Client: My target is a PIN domain-containing protein from the Terrabacteria group: MKALVDTCIIVDFLQAREPFAESARAVLRAAAAELCLCCITAKSATDIYYLTHRCTHNDKESRSKLEQLLSIVGMLDSAADDVLRAIPSEVSDFEDAVMIETAVRSGMDCIITRNTKDYARSVIPVYTPEQFVQLLEQEG

My starting design is a 72-residue minibinder: SRFARQTAQLDKEMKAAVKNGASKKELQALFQRTLKVSKEITATGDKSPLAKSLLRNLKLIRYEIIVAKPAN

Structure prediction before any mutation:
């Protein structure tokens, strides 16, 4: 199963943001164990760096944390076509619309996010971290 | 084989480190030892599942390093 992981889940994981960190850790542990393929977008990688740097105030440390994350998760190209397809979309949040288009173009099976309401118009399944882990447990 | 025993020992150590909440330093040392054996297997052209299992263990150790609490 191939899943595109929303930036907020990665931040929950890296910054240990409770109460969300426990389920975020469960998703990333499953990816590390190769029970699934989890990916972020190249655009999300820049957001993750920025948010990490706001906490570390250290460029070298922030790049290292991103590099370590990328040893566990894959990275998808962010393409101009994702933006162009998102512009006429009825998905209310534009950044979410772009992420859906990236996921569809890249052949992802689902999106993992805390904000499933924002993805009500998604053409692919959207799960919370808890729902995704439960789905993997039923399959395993 | 020599690699089979090394791989089994490294796997045992990884499982113990996870169970016992090993420090970041201990996990980093285990990562380097696991990486060394993985590279040695690859260098011999050995295509057995041993190299693949070590690559998976490297990902698991990396996960544990990321989630390990800082030493206080």
């Amino acid at each position: 199963m191939k899943a595109l992981v929303d930036t907020c889940i990665i931040v929950d994981f890296l910054q240990a943001r409770e109460p969300f960190a426990e389920s975020a850790r469960a998703v990333l542990r499953a990816a590390a164990a190769e029970l699934c393929l989890c990916c972020i977008t190249a655009k999300s990688a820049t957001d993750i760096y920025y948010l990490t740097h706001r906490c570390t105030h250290n460029d070298k440390e922030s790049r290292s944390k991103l590099e370590q994350l990328l040893s566990i998760v894959g990275m998808l190209d962010s393409a101009a076509d994702d933006v162009l397809r998102a512009i006429p979309s009825e998905v209310s949040d534009f950044e979410d619309a772009v992420m859906i288009e990236t996921a569809v173009r890249s052949g992802m099976d689902c999106i993992i996010t805390r904000n499933t309401k924002d993805y009500a118009r998604s053409v692919i399944p959207v799960y919370t971290p808890e729902q995704f882990v439960q789905l993997l447990e039923q399959e395993g | 084989s020599r690699f089979a025993r090394q791989t089994a020992q490294l796997d045992k150590e990884m499982k113990a480190a996870v169970k016992n909440g090993a420090s970041k330093k201990e996990l980093q040392a285990l990562f380097q030892r696991t990486l060394k054996v993985s590279k040695e297997i690859t260098a011999t052209g050995d295509k057995s599942p041993l190299a693949k299992s070590l690559l998976r263990n490297l990902k698991l150790i990396r996960y544990e390093i990321i989630v390990a609490k800082p030493a206080n």

How does it sit on the target?

Consultant: All the structures and binding outcomes here are computed, not measured. The binder lays its third helix against a mostly helical surface. Its Y63 nestles among target F13, L28, R29 and A32 and hydrogen-bonds to the backbone of R25. Binder I66 and V67 also meet target F13, while binder R62 lies against target Q68 and I72. Binder R56, K59 and L60 cover target A32, A33 and E34, with a salt bridge from K59 to E34.

Client: Is predicted binding lost with L60W+V67Y?

Consultant: Yes, it declines. Binder L60 rests on target A32 and A33, and binder V67 on target F13 and R25. The variant cannot be placed reliably, perhaps because these spots lack room for aromatic rings. The starting design remains the parent sequence, the best so far and the base for further edits.

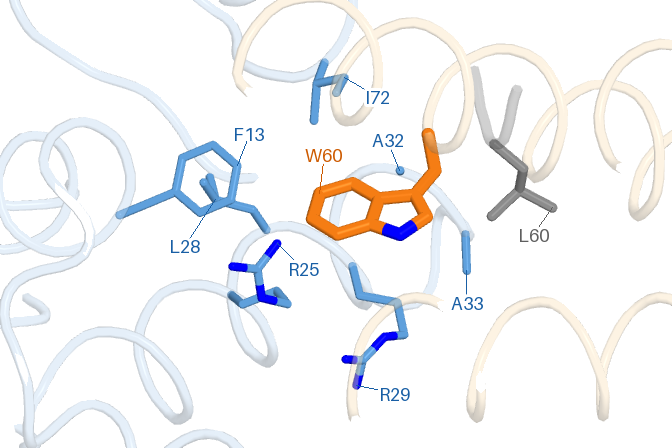
L60W is shown with the old side chain gray, the new one orange and target residues, including R29, A32 and A33, blue. Throughout, dashed lines are the polar contacts of just the one model drawn; the text goes by what most predictions agree on, which may be fewer bonds.

Client: After K59T+L60I+Y63W+I66Y, is the binder expected to bind more or less avidly?

Consultant: Far less avidly, by prediction, and no dependable pose emerges. Threonine cannot keep binder K59's salt bridge to target E34, and larger side chains at 63 and 66 may crowd target F13. Any of the four edits could be responsible.

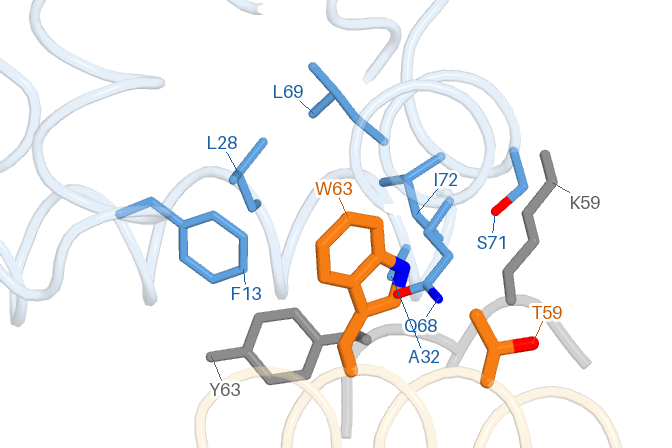
Y63W+K59T is shown with target F13, L28, A32 and I72.

Client: Say we put L35Y+Y63E into the binder. Gain, loss, or no real change in modelled binding?

Consultant: A large predicted gain, making this the parent sequence. On binder helix 2, L35 has no lasting contact, whereas Y35 reaches target E67 and S71. Binder E63 gives up the tyrosine's backbone hydrogen bond, but its negative charge pairs with target R25 and R29. Binder K24 also gains a salt bridge to target E61, and binder Q28 hydrogen bonds to target S64 and Q68. Engaging helix 2 may explain the gain, though neither edit can be credited alone.

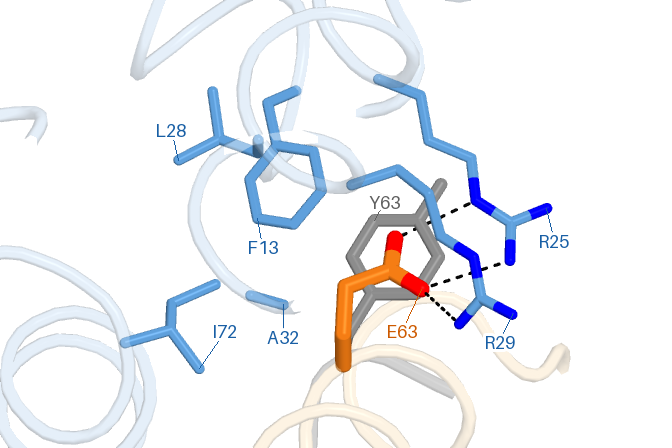
Y63E is shown among target F13, R25, R29 and A32.

Client: Does K24Y+L60W cost predicted binding?

Consultant: Yes, it falls sharply, leaving no trustworthy pose. Tyrosine removes the charge that binder K24 offers target E61. Tryptophan at 60 again appears in a losing variant, and may be too bulky for leucine's place against target R29, A32 and A33.

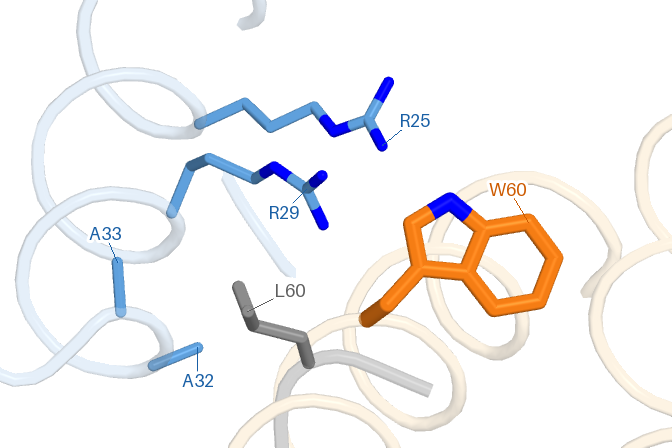
L60W is laid onto the earlier design's pose beside target R29, A32 and A33.

Client: With F31T+L60I+R62T+E64D, is modelled binding more or less avid?

Consultant: Much less avid, the prediction says, with no clear placement. In the parent sequence, binder F31 leans on target Q68 and S71, binder R62 hydrogen-bonds to S71, and binder E64 pairs with target R25 and R29. Shorter replacements may fail to reach these partners, while isoleucine reshapes the side chain at 60.

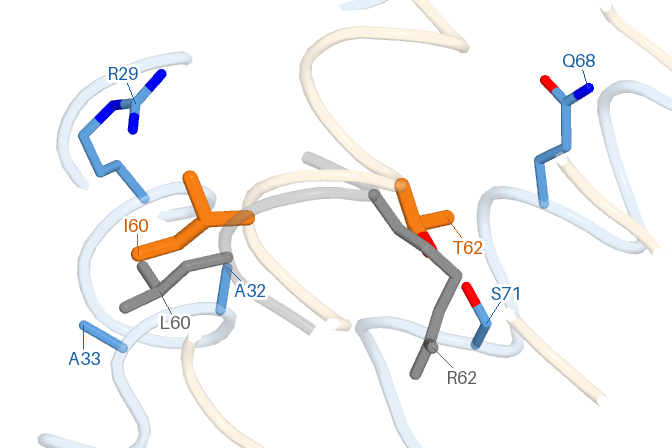
L60I+R62T is shown with target A32, A33, Q68 and S71.

Client: Suppose we introduce K24T+Q32H. Gain, loss, or no real change?

Consultant: A large predicted loss. Both edits alter polar links from binder helix 2: K24's salt bridge to target E61 and Q32's hydrogen bond to target E67. Those links may help position the helix, but the variant has no reliable pose to confirm that.

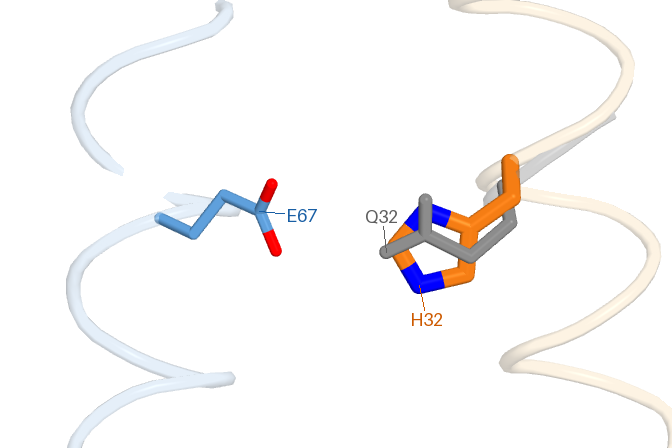
Q32H is shown beside target E67.

Client: Is binding predicted to drop with Q28A+F31L+K59T+I66V?

Consultant: Yes, steeply, and the binder's placement becomes uncertain. Alanine cannot make Q28's hydrogen bonds to target S64 and Q68, nor threonine K59's salt bridge to target E34. The other edits shrink binder F31 and I66, which both touch target Q68. Polar pairing and packing plausibly suffer together.

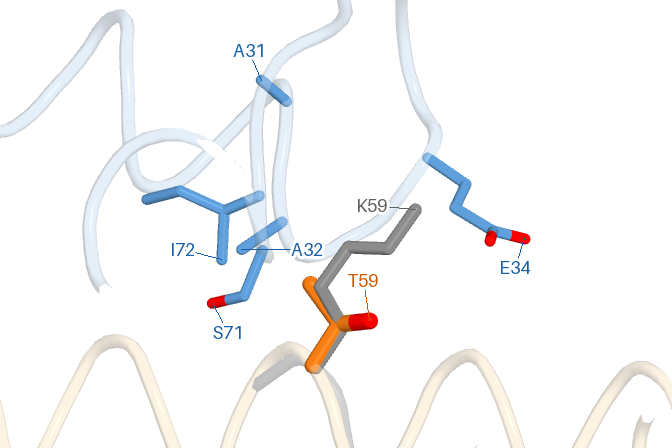
K59T is laid onto the earlier design's pose near target A32, E34 and I72.

Client: After E63Y+K69I, should we expect more or less avid binding?

Consultant: Far more avid, as computed, so this becomes the parent sequence. The restored binder Y63 trades salt bridges with target R25 and R29 for ring packing on F13, L28, R29 and A32, plus the hydrogen bond to R25's backbone. In the binder's tail, I69 grazes target Q68 where K69 has no stable contact, and binder A71 now meets target Q15. Binder Q28 loses its hydrogen bonds, and E64 its bridge to target R25. The ring may suit this partly hydrophobic patch better, but K69I could share the credit.

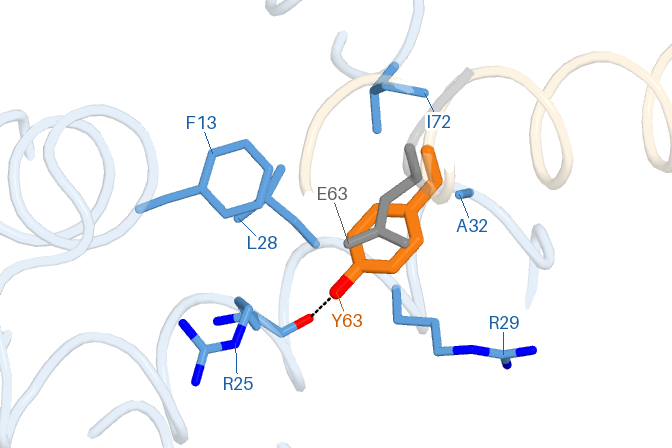
E63Y is shown among target F13, R25, L28, R29 and A32.

Client: Say we engineer in Q32N+Y35Q. Gain, loss, or no real change?

Consultant: A predicted loss. The shorter binder N32 drops the hydrogen bond to target E67, and Q35 only brushes target S71, where tyrosine covers both E67 and S71. Binder R62 also lets go of S71. Binder Q28 recovers its hydrogen bonds, apparently without compensating.

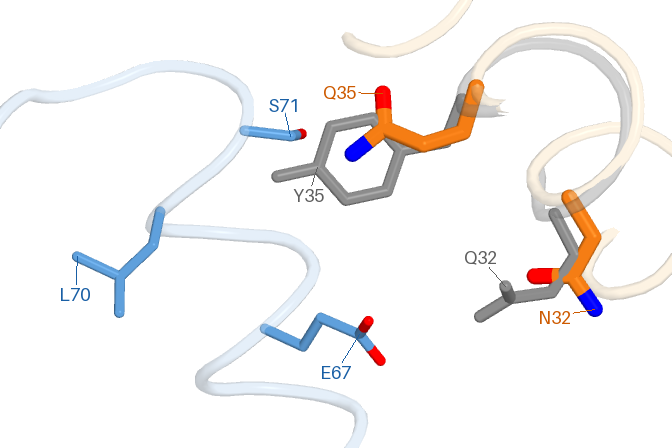
Y35Q+Q32N is shown with target E67, L70 and S71.

Client: Is modelled binding lost with Q32H+R56V?

Consultant: Yes, it declines greatly, and no convincing pose remains. Histidine may not reproduce binder Q32's hydrogen bond to target E67, and valine lacks binder R56's reach toward target A33 and E34. Q32H again accompanies a large loss, though again with another edit.

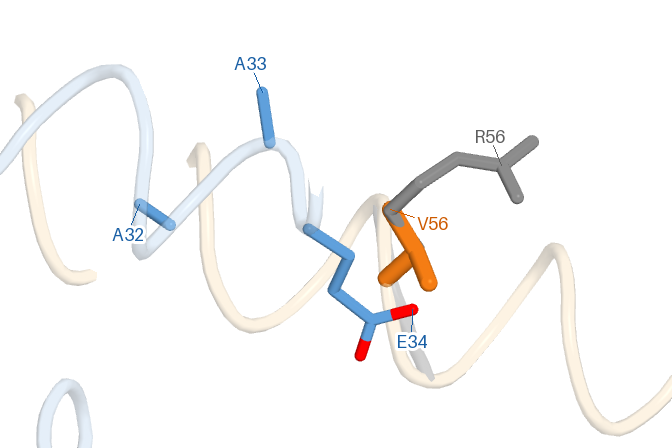
R56V is laid onto the earlier design's pose by target A32, A33 and E34.

Client: Does Y63E+I66L make predicted binding more or less avid?

Consultant: Far less avid in the prediction, with the pose unresolved. Binder Y63 and I66 both contact target F13, and I66 also meets target Q68 and I72. Glutamate at 63 works in an earlier parent sequence, so the trouble may be leucine's different shape, or the combination in this background.

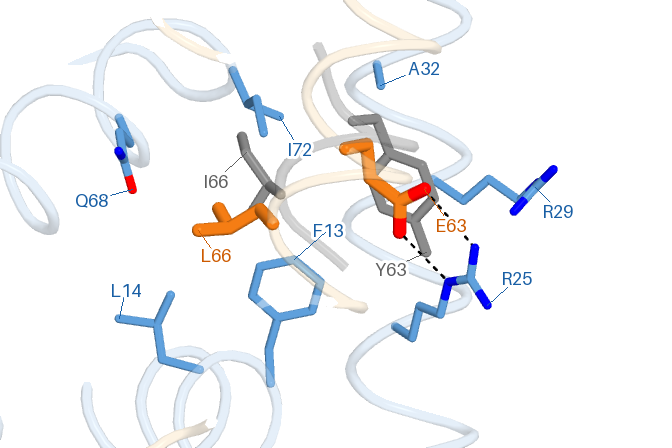
Y63E+I66L is shown with target F13, R25, R29, Q68 and I72.

Client: Say we make K59R+L60H+Y63D+E64Y. Gain, loss, or no real change?

Consultant: A heavy predicted loss, without a credible pose. Binder L60 and Y63 give way to more polar residues where they cover target A32, and tyrosine cannot keep binder E64's salt bridge to target R29. K59R retains the charge facing target E34, but the helix 3 face probably changes too much overall.

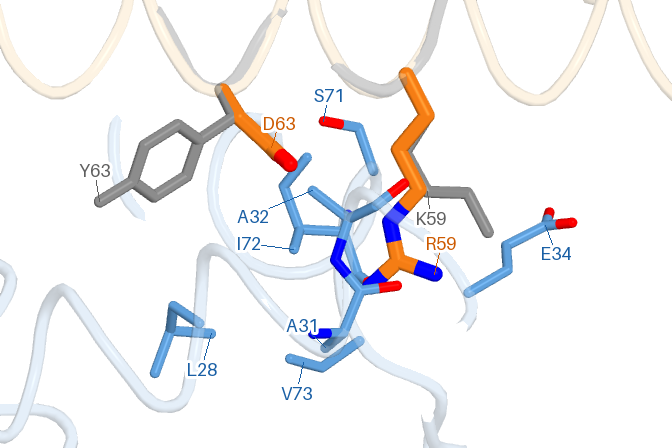
Y63D+K59R is laid onto the earlier design's pose near target L28, A32, E34 and I72.

Client: Is binding expected to fall with K24R+R56K?

Consultant: No, predicted binding is preserved, and the parent sequence stays. Binder R24 keeps the salt bridge to target E61, though it sits near the like charge of target K65. Binder K56 still lies against target A33 and E34 and adds a hydrogen bond to A33's backbone. Either long, positive side chain seems acceptable at these positions.

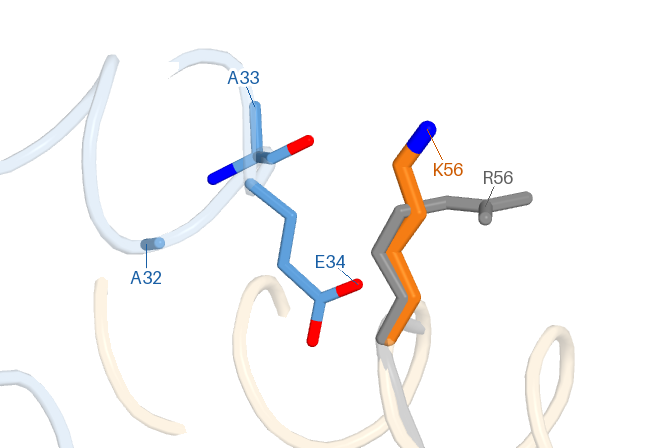
R56K is shown beside target A32, A33 and E34.

Client: After S1H+T42I+P49A+N72Q, is computed binding more or less avid?

Consultant: Less avid, by prediction. Binder positions 1, 42 and 49 have no persistent target contact before or after, and Q72 loses only N72's faint touch on target C55 and T56. Binder R62 releases target S71, but the edited residues' own contacts don't explain the decline.

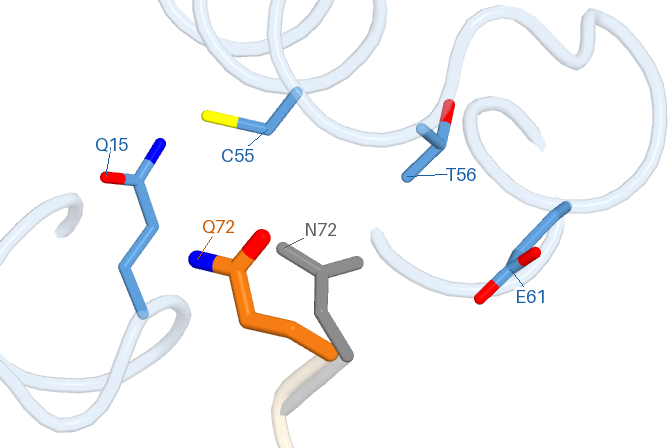
N72Q is shown with target Q15, C55, T56 and E61.

Client: Suppose we build in E13D+Y35L. Gain, loss, or no real change?

Consultant: No real change is predicted, so the parent sequence stands. Binder position 13 stays out of the interface. Binder L35 merely skims target E67 and S71, and binder R62 again loses S71. That suggests neither the Y35 ring nor R62's hydrogen bonds are essential in this background.

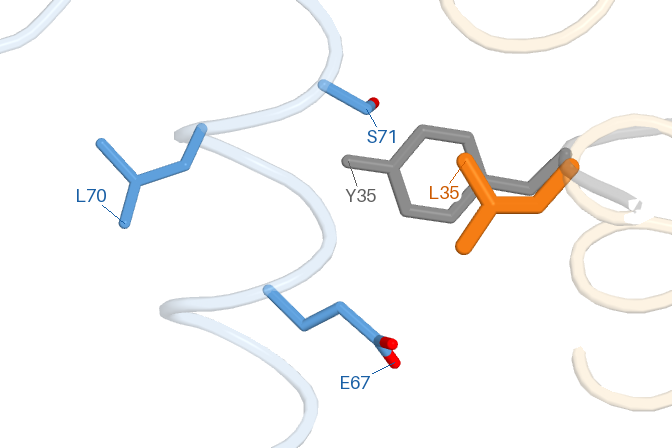
Y35L is shown beside target E67, L70 and S71.

Client: Is predicted binding lost with V18I+Q28N+T34V+L50F?

Consultant: No, it improves, and these edits are carried forward. Binder Q28 only grazes target S64 and Q68, whereas the shorter N28 hydrogen-bonds to Q68, one amide to another. Binder positions 18, 34 and 50 make no sustained target contact either way. They might help through the binder's own fold, so the hydrogen bond cannot take sole credit.

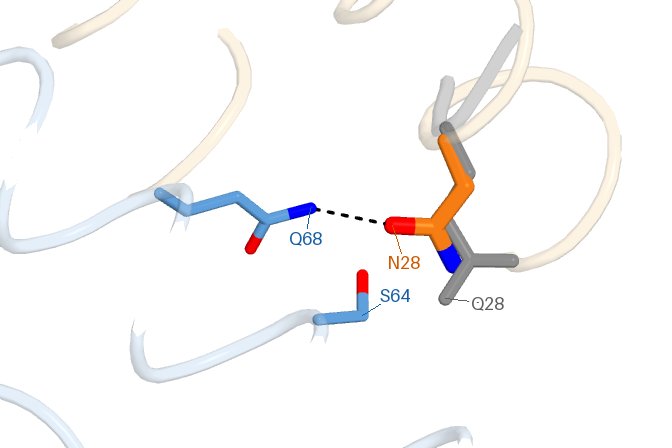
Q28N is shown with target S64 and Q68.

Client: Which design is best overall?

Consultant: The one carrying V18I+Q28N+T34V+L35Y+L50F+K69I, which has a confidently modelled interface and is predicted to bind far better than the start: SRFARQTAQLDKEMKAAIKNGASKKELNALFQRVYKVSKEITATGDKSPFAKSLLRNLKLIRYEIIVAIPAN

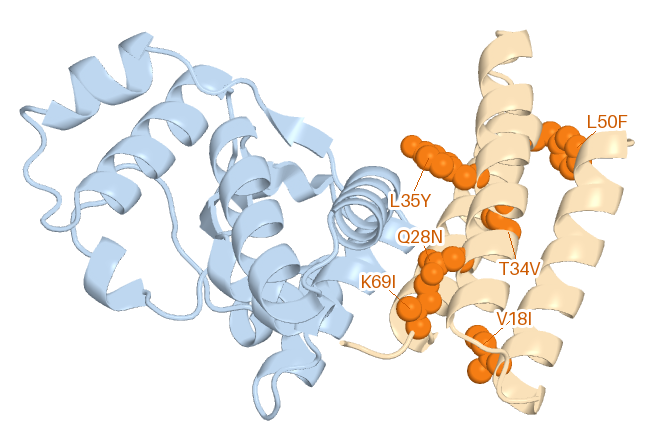
The whole final complex is shown with the target pale blue, the binder pale orange and side chains that differ from the start as orange spheres.

Client: What does this target want from a binder?

Consultant: The predictions favor two engaged helices, though edits always come in groups, so preferences at single positions are inferences. On binder helix 3, they favor tyrosine at 63 against target F13, L28, R29 and A32, flanked by aliphatic L60, I66 and V67. Long, positive side chains at binder 56 and 59 suit the area around target E34.

On binder helix 2, they favor a positive charge at 24 for target E61, asparagine at 28 for target Q68, phenylalanine at 31 over target Q68 and S71, and glutamine at 32 for target E67. Binder Y35 and R62 add contacts at target S71, although leucine also seems to serve at 35.

The predictions argue against aromatic bulk at binder 60, 66 or 67, against shortening the side chains at 31 or 32, and against removing the positive charges that face target E61 and E34.